The target was a TIGR02391 family protein from Xanthomonas oryzae, and the sequence used may represent a single domain of it. Its binding site lay near the amino terminus, mostly on helices, and mixed nonpolar surface with charged side chains.

Target sequence: QTWGDVDRIMLGYLAHLHPYIANGCTKLFADEHYAQAVEESAKAVFQYLREASGLTLDGATLGQQAFSLKVPILAFSDLSDETKRNEQLGFMEMLAAYAKGVRNPLAHTHGKLEKAQKAFEYLCMASLFCRRIDDASPKPAGATNPQGL

The binder was a 93-residue minibinder.

Starting sequence: QKISPDQRDALIKLFFKQEGLSEKDLKDFKKASKGPEKKFRKFLAKLFKKIIKRLTPQQAEATLIFLELVAAQGDPVFVNMLEVYQAVLAEAQ

The helical part of the site ran from target Asp5 to Asp31, with Trp3, Gly4 and Glu32 in loops at its edges. The binder met it mainly with helices 1 and 4. All structures and changes in binding came from computation, not measurement. At each step, a script made one or more replacements in the running best, the most favorable design up to that point.

## Step 1: E19A

In the E19A variant, the predicted bond with the target was weaker than in the running best. Binder Glu19, on helix 1, had formed a salt bridge with target Arg8. Alanine has neither the charge nor the reach for that pairing, which probably explained the loss, although the variant could not be placed reliably enough to read its contacts. The starting design remained the running best.

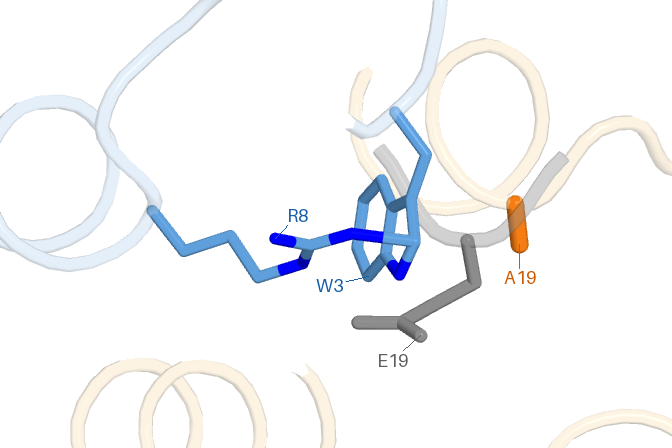
E19A near target Trp3 and Arg8, with the old side chain in gray, the new one in orange and target residues in blue. Here and below, any dashes link polar atoms that lie close in one sampled model; the text goes by what most predictions agree on, which may be fewer bonds.

## Step 2: I65M

I65M appeared to have essentially no effect on predicted binding. Binder Ile65, on helix 4, had rested against target Ile9, and methionine did the same. Elsewhere, binder Gln7 picked up a contact with target Ala22. This nonpolar patch seemed to accept a branched or a flexible hydrophobic side chain equally well. Ile65 was kept.

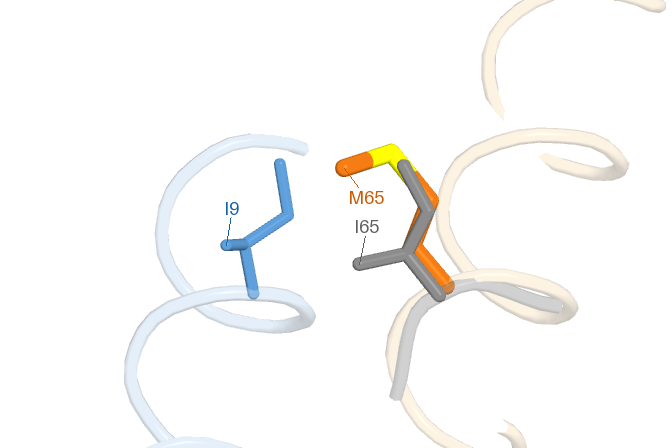
I65M beside target Ile9.

## Step 3: L14I

L14I in the binder, when compared with the running best, produced tighter predicted binding. On helix 1, binder Leu14 had lain against target Leu11, Phe29 and Ala30. Isoleucine kept Leu11 and Ala30 but left Phe29. Binder Ala10 also gained target Lys27 and binder Phe66 gained target Arg8, while binder Leu11 lost target Leu14.

Isoleucine is the same size as leucine but branches closer to the backbone, so the benefit plausibly came from shape, with the helices settling differently against the target. L14I was carried forward.

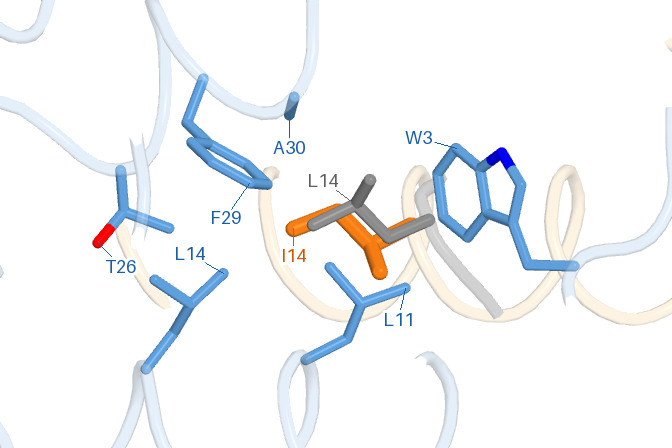
L14I among target Trp3, Leu11, Phe29 and Ala30.

## Step 4: S4T

In the S4T variant, the modelled bond was about as strong as in the running best. Binder Ser4, in a loop, only grazed target Asn23, as did threonine. At the rim of the interface, the added methyl group apparently had little to bury itself against. Ser4 stayed.

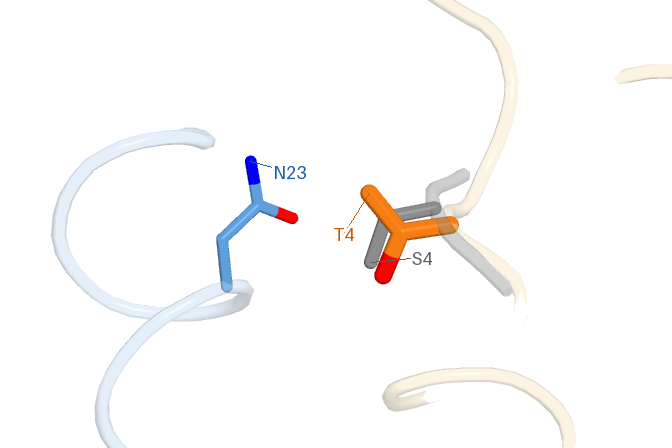
S4T near target Asn23.

## Step 5: E19S and Q59L

Together, E19S and Q59L appeared to impair predicted binding. At binder position 19, the salt bridge with target Arg8 became a hydrogen bond from serine. On helix 4, binder Gln59 had leaned on Arg8, and leucine touched both Arg8 and target Asp5. Packing shifted along helix 1, and binder Lys17 lost its hydrogen bond to the backbone of target Ala30.

The pair removed a complementary charge and put a nonpolar group beside charged residues. Either could have been costly, and this step could not separate them. Neither was retained.

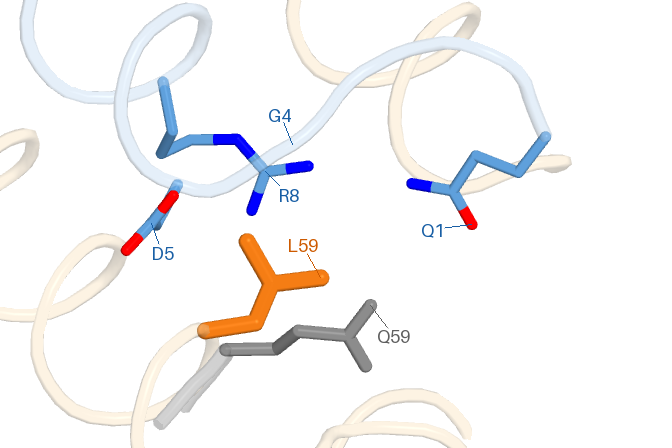
Q59L beside target Asp5 and Arg8.

## Step 6: A10F and V70W

A10F and V70W in the binder produced far looser predicted binding than the running best. Binder Ala10, on helix 1, had fitted against target Thr26 and Lys27, while binder Val70, on helix 4, had skimmed target Gly12 and Ala15. No dependable arrangement of the new complex emerged. Large aromatic rings may have crowded places where the helices approached closely, but neither replacement could be blamed individually. Both were dropped.

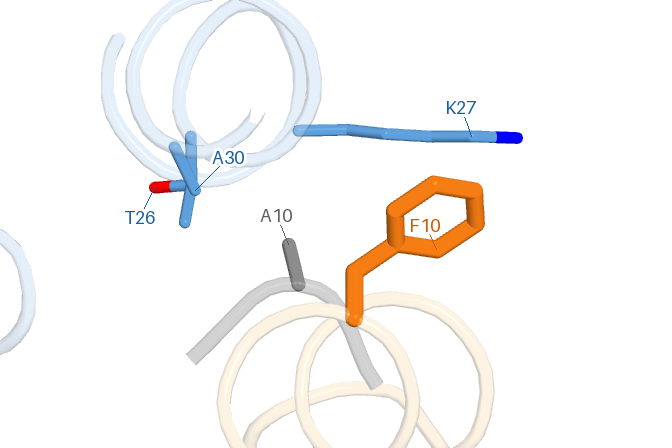
A10F with target Thr26, Lys27 and Ala30.

## Step 7: L55R and L69M

In the variant with L55R and L69M, the computed bond was weaker than in the running best. Binder Leu55, in a loop, had only brushed target Arg8, and arginine brought a second positive charge close to it. On helix 4, Met69 preserved the contacts of Leu69 with target Ile9, Gly12, Tyr13 and His16, including the backbone hydrogen bond to His16.

Arg8 also lost a hydrogen bond with binder Thr63 and gained one with the backbone of binder Gln18. Charge repulsion was a plausible cause of the decline, though neither replacement was tested alone. The pair was discarded.

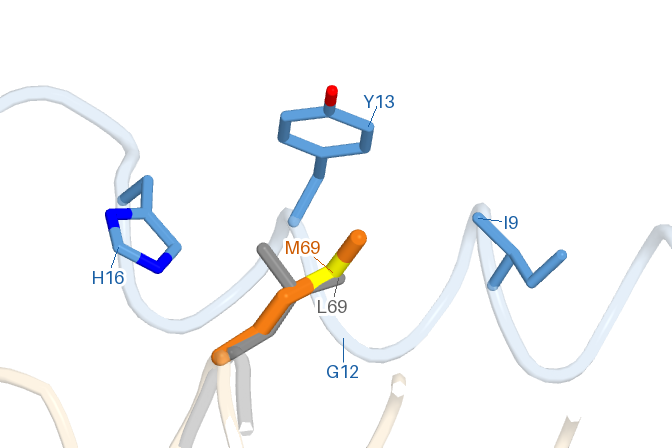
L69M against target Ile9, Gly12, Tyr13 and His16.

## Step 8: A62S

A62S appeared to improve predicted binding. Binder Ala62, on helix 4, had sat against target Asp5 and Arg8, whereas serine touched only Arg8. On helix 1, binder Lys17 gained a contact with target Trp3. A small hydroxyl-bearing side chain may have suited these charged surroundings better than a methyl group, but no new hydrogen bond was seen at this step, so the contacts explained the gain only partly. A62S joined L14I in the running best.

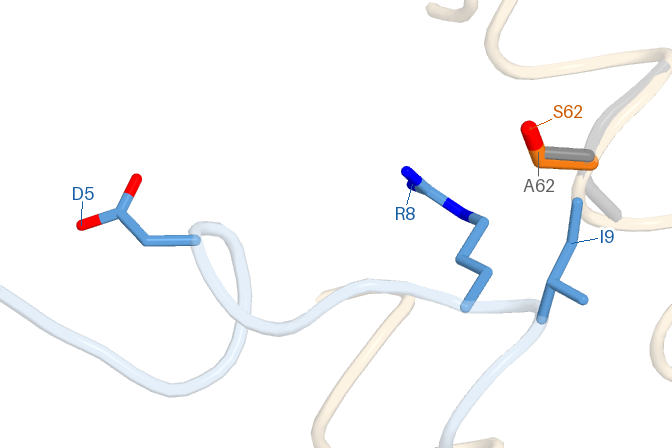
A62S beside target Asp5, Arg8 and Ile9.

## Step 9: K17Q

K17Q in the binder, when compared with the running best, produced much looser predicted binding. Binder Lys17 had packed against target Trp3, donated a hydrogen bond to the backbone of Ala30 and formed a salt bridge with Glu32. Glutamine, shorter and neutral, made only glancing contact with Ala30 and Glu32. The position seemed to need both the long hydrocarbon stem of lysine and its charged tip. Lys17 was kept.

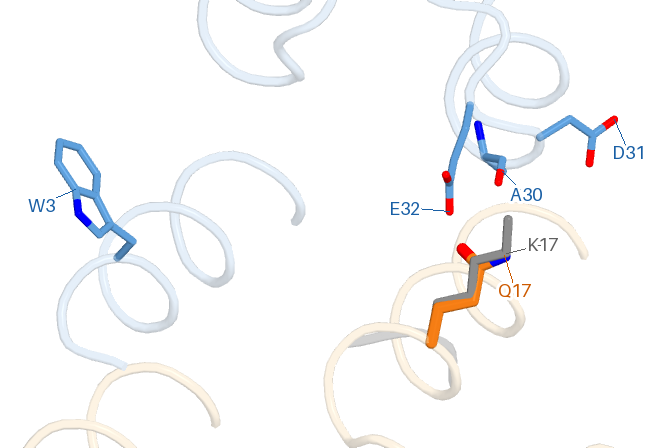
K17Q near target Trp3, Ala30, Asp31 and Glu32.

## Step 10: Q59D

In the Q59D variant, the predicted bond was weaker than in the running best. Aspartate kept the packing of binder Gln59 against target Arg8 and added a salt bridge to it, so the contacts did not account for the result. One possibility was that the new ion pair failed to repay the cost of stripping water from a carboxylate. An extra salt bridge was evidently no guarantee of a better prediction, and Gln59 stayed.

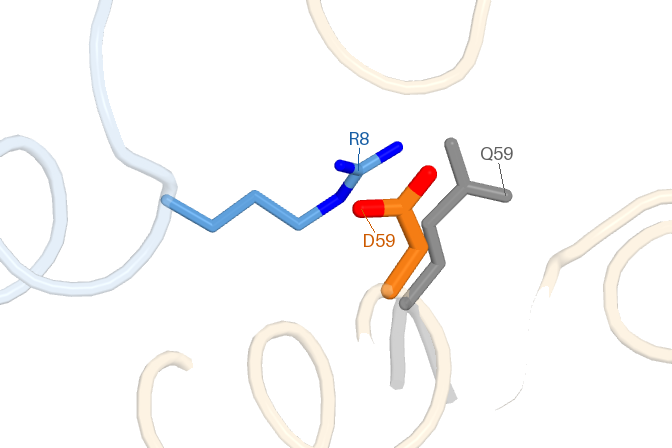
Q59D beside target Arg8.

## Step 11: K13E

K13E appeared to impair predicted binding severely. Binder Lys13, on helix 1, had lain against target Ala30 and formed a salt bridge with Asp31. Glutamate lost both and placed its negative charge near that of Asp31. Turning attraction into repulsion was the likely reason for so large a penalty. The replacement was rejected.

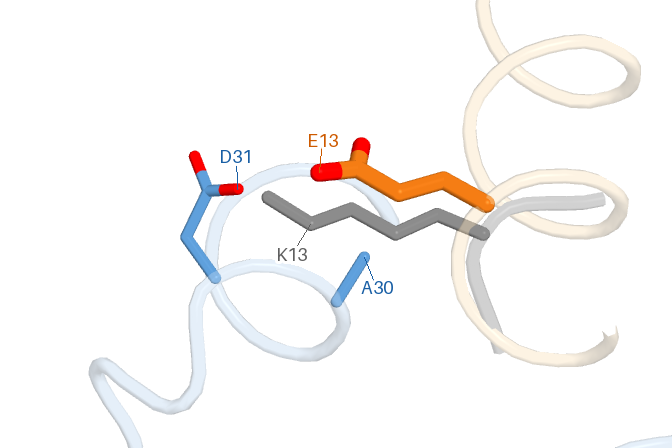
K13E near target Ala30 and Asp31.

## Step 12: Q7F

Q7F in the binder produced far looser modelled binding than the running best. Binder Gln7, on helix 1, had rested on target Thr26. Phenylalanine kept that contact and extended to target Leu14, Ala15 and Ala22, and binder Val70 closed on target Gly12 and Ala15.

Along helix 1, however, binder Ala10 lost target Lys27, binder Leu11 lost target Thr26, and binder Lys17 lost target Trp3. The ring may have made room for itself by displacing the rest of the helix. Gln7 was retained.

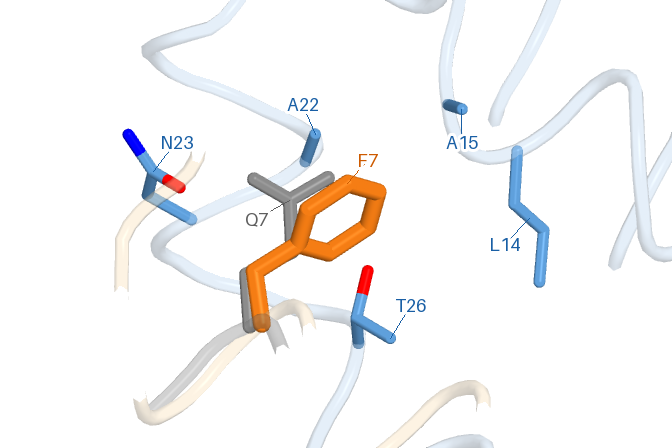
Q7F among target Leu14, Ala15, Ala22 and Thr26.

## Step 13: I14L

In the I14L variant, the computed bond was much weaker than in the running best. This reversed step 3, now with Ser62 present. Binder Ile14 had been touching target Trp3, Leu11 and Ala30, and leucine regained Phe29 at the expense of Trp3 and Leu11. The agreement between the forward and reverse replacements supported a preference for the shape of isoleucine, which stayed.

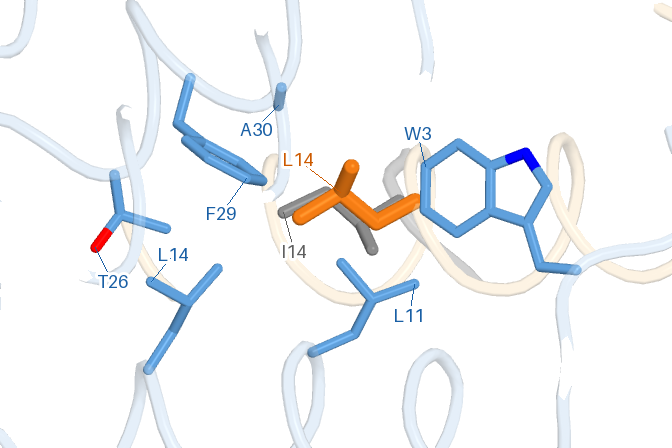
I14L among target Trp3, Leu11, Phe29 and Ala30.

## Step 14: Q59M

Q59M appeared to impair predicted binding greatly. Where binder Gln59 had packed against target Arg8, methionine scarcely reached Arg8 or Asp5. Binder Ser62 gained a contact with Asp5, but binder Lys17 lost target Trp3. Methionine is similar to glutamine in length but lacks its amide, which may have mattered in this polar setting. It was not adopted.

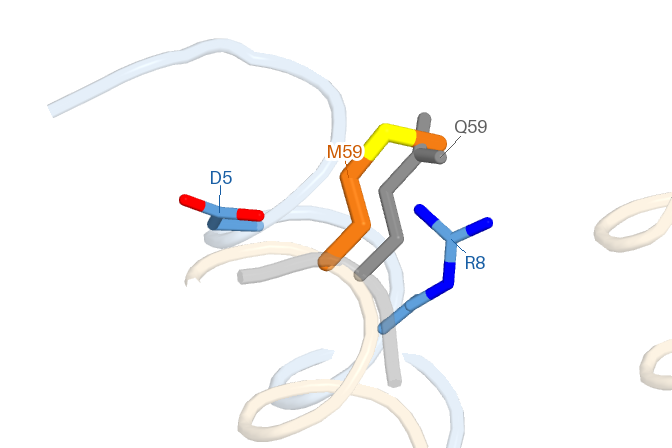
Q59M near target Asp5 and Arg8.

## Step 15: Q59L

Q59L alone, when compared with the running best, produced far looser predicted binding. Leucine lay against target Arg8 just as binder Gln59 had, so the contacts offered no explanation. The result did suggest that this replacement could have contributed to the decline in step 5, although the background had since changed. Gln59 again remained.

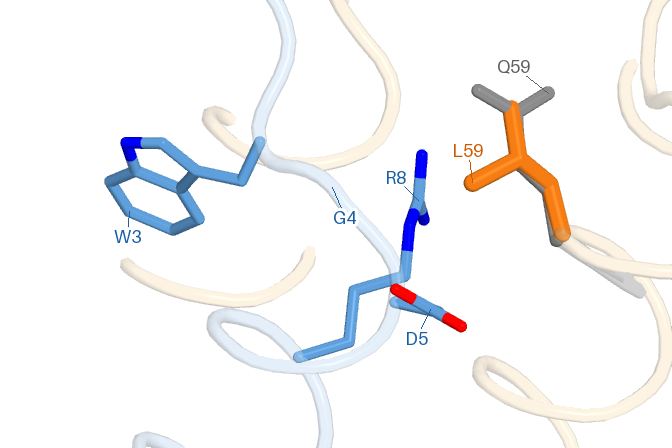
Q59L with target Trp3, Gly4, Asp5 and Arg8.

## Step 16: Q18R

In the Q18R variant, the predicted bond was far weaker than in the running best. Binder Gln18, on helix 1, had packed against target Arg8. Arginine instead lay against target Trp3 and formed a salt bridge with Asp7. Binder Ser62 gained a hydrogen bond to target Asp5, and binder Ile3 reached target Ala15.

Meanwhile, the neighboring binder Lys17 lost both Trp3 and its hydrogen bond to the backbone of target Ala30. The longer side chain seemed to compete with Lys17, breaking interactions worth more than those it added. Gln18 was kept.

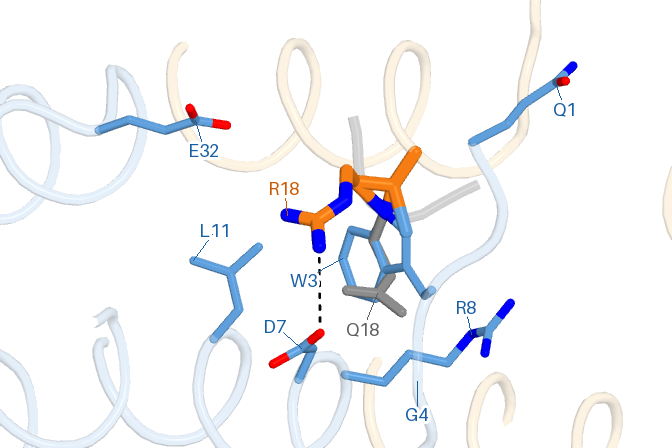
Q18R near target Trp3, Asp7 and Arg8.

## Step 17: T63A and Q73H

Together, T63A and Q73H appeared to improve predicted binding. Binder Thr63, on helix 4, had made a hydrogen bond to target Arg8, which alanine only grazed. In the loop after that helix, His73 preserved the hydrogen bond that Gln73 had made to the backbone of target Ala15. Binder Gln18 gained target Trp3, while binder Gln59 stopped packing against Arg8.

The residues around Arg8 may have found a better arrangement, but the contacts gave no clear cause, and neither replacement could be credited alone. Both were carried forward.

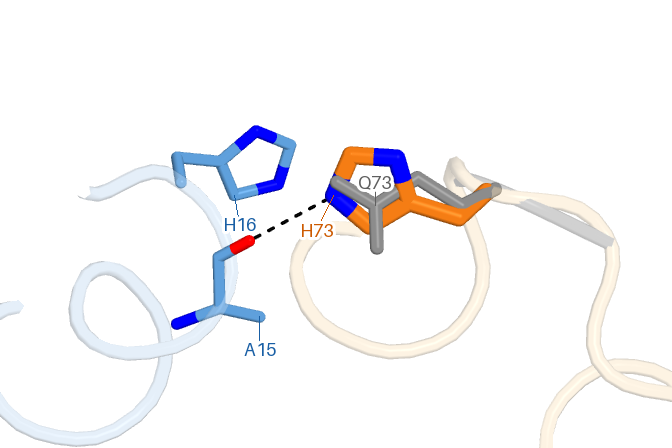
Q73H beside target Ala15 and His16.

## Step 18: Q59Y

Q59Y in the binder, when compared with the running best, produced much looser predicted binding. By now, binder Gln59 packed against target Asp5 and made a hydrogen bond to it. Tyrosine had only marginal contact with Asp5 and Arg8. Binder Phe66 also lost Arg8, while binder Ser62 gained Asp5. As with the other replacements here, a neutral, flexible amide seemed the better match for a spot between opposite charges. Tyrosine was not kept.

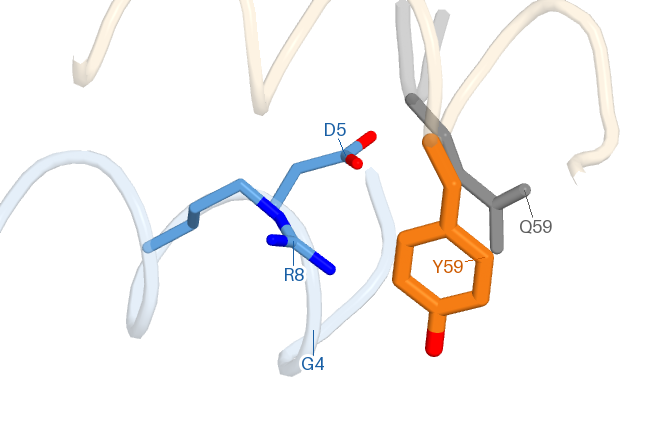
Q59Y near target Gly4, Asp5 and Arg8.

## What the target favored

The best design overall came from step 17 and carried L14I, A62S, T63A and Q73H. Its interface was modelled with confidence, and its predicted binding was far better than that of the starting design.

Final sequence: QKISPDQRDALIKIFFKQEGLSEKDLKDFKKASKGPEKKFRKFLAKLFKKIIKRLTPQQAESALIFLELVAAHGDPVFVNMLEVYQAVLAEAQ

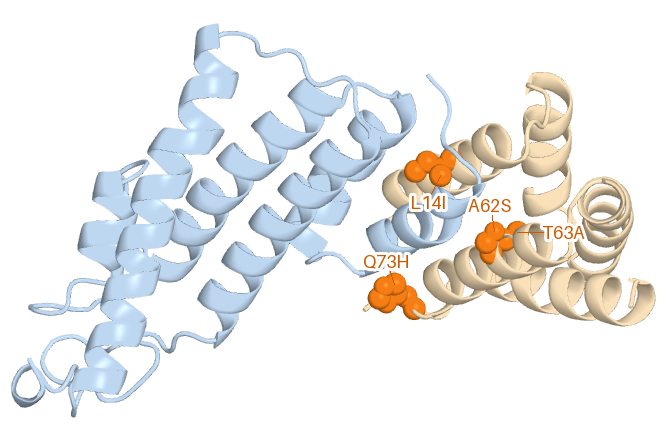
The final complex, with the target in pale blue, the binder in pale orange and side chains that differ from the start as orange spheres.

On binder helix 1, the predictions favored complementary charges: Lys13 for target Asp31, Lys17 for target Glu32 and Glu19 for target Arg8. Among them, position 14 preferred isoleucine to leucine against target Trp3, Leu11 and Ala30. Glutamine was favored over bulkier alternatives at position 7, against target Ala22 and Thr26, and at position 18, beside target Trp3 and Arg8.

On helix 4, the predictions favored neutral polar side chains facing target Asp5 and Arg8. Gln59 outperformed every alternative tried, and Ser62 made a hydrogen bond to Arg8 in the final model. Further along, binder Ile65, Phe66 and Leu69 supplied hydrophobic cover for target Ile9, Leu11 and Gly12, with methionine tolerated at position 65. Binder Ala63 and His73, the latter bonded to the backbone of target Ala15, were supported only as a pair.

The predictions argued against removing or reversing the paired charges, placing aromatic or nonpolar groups at position 59, and adding local contacts that disturbed the rest of helix 1. With less certainty, because these were tried only in combination, they also disfavored large rings at positions 10 and 70 and a positive charge at position 55, next to target Arg8.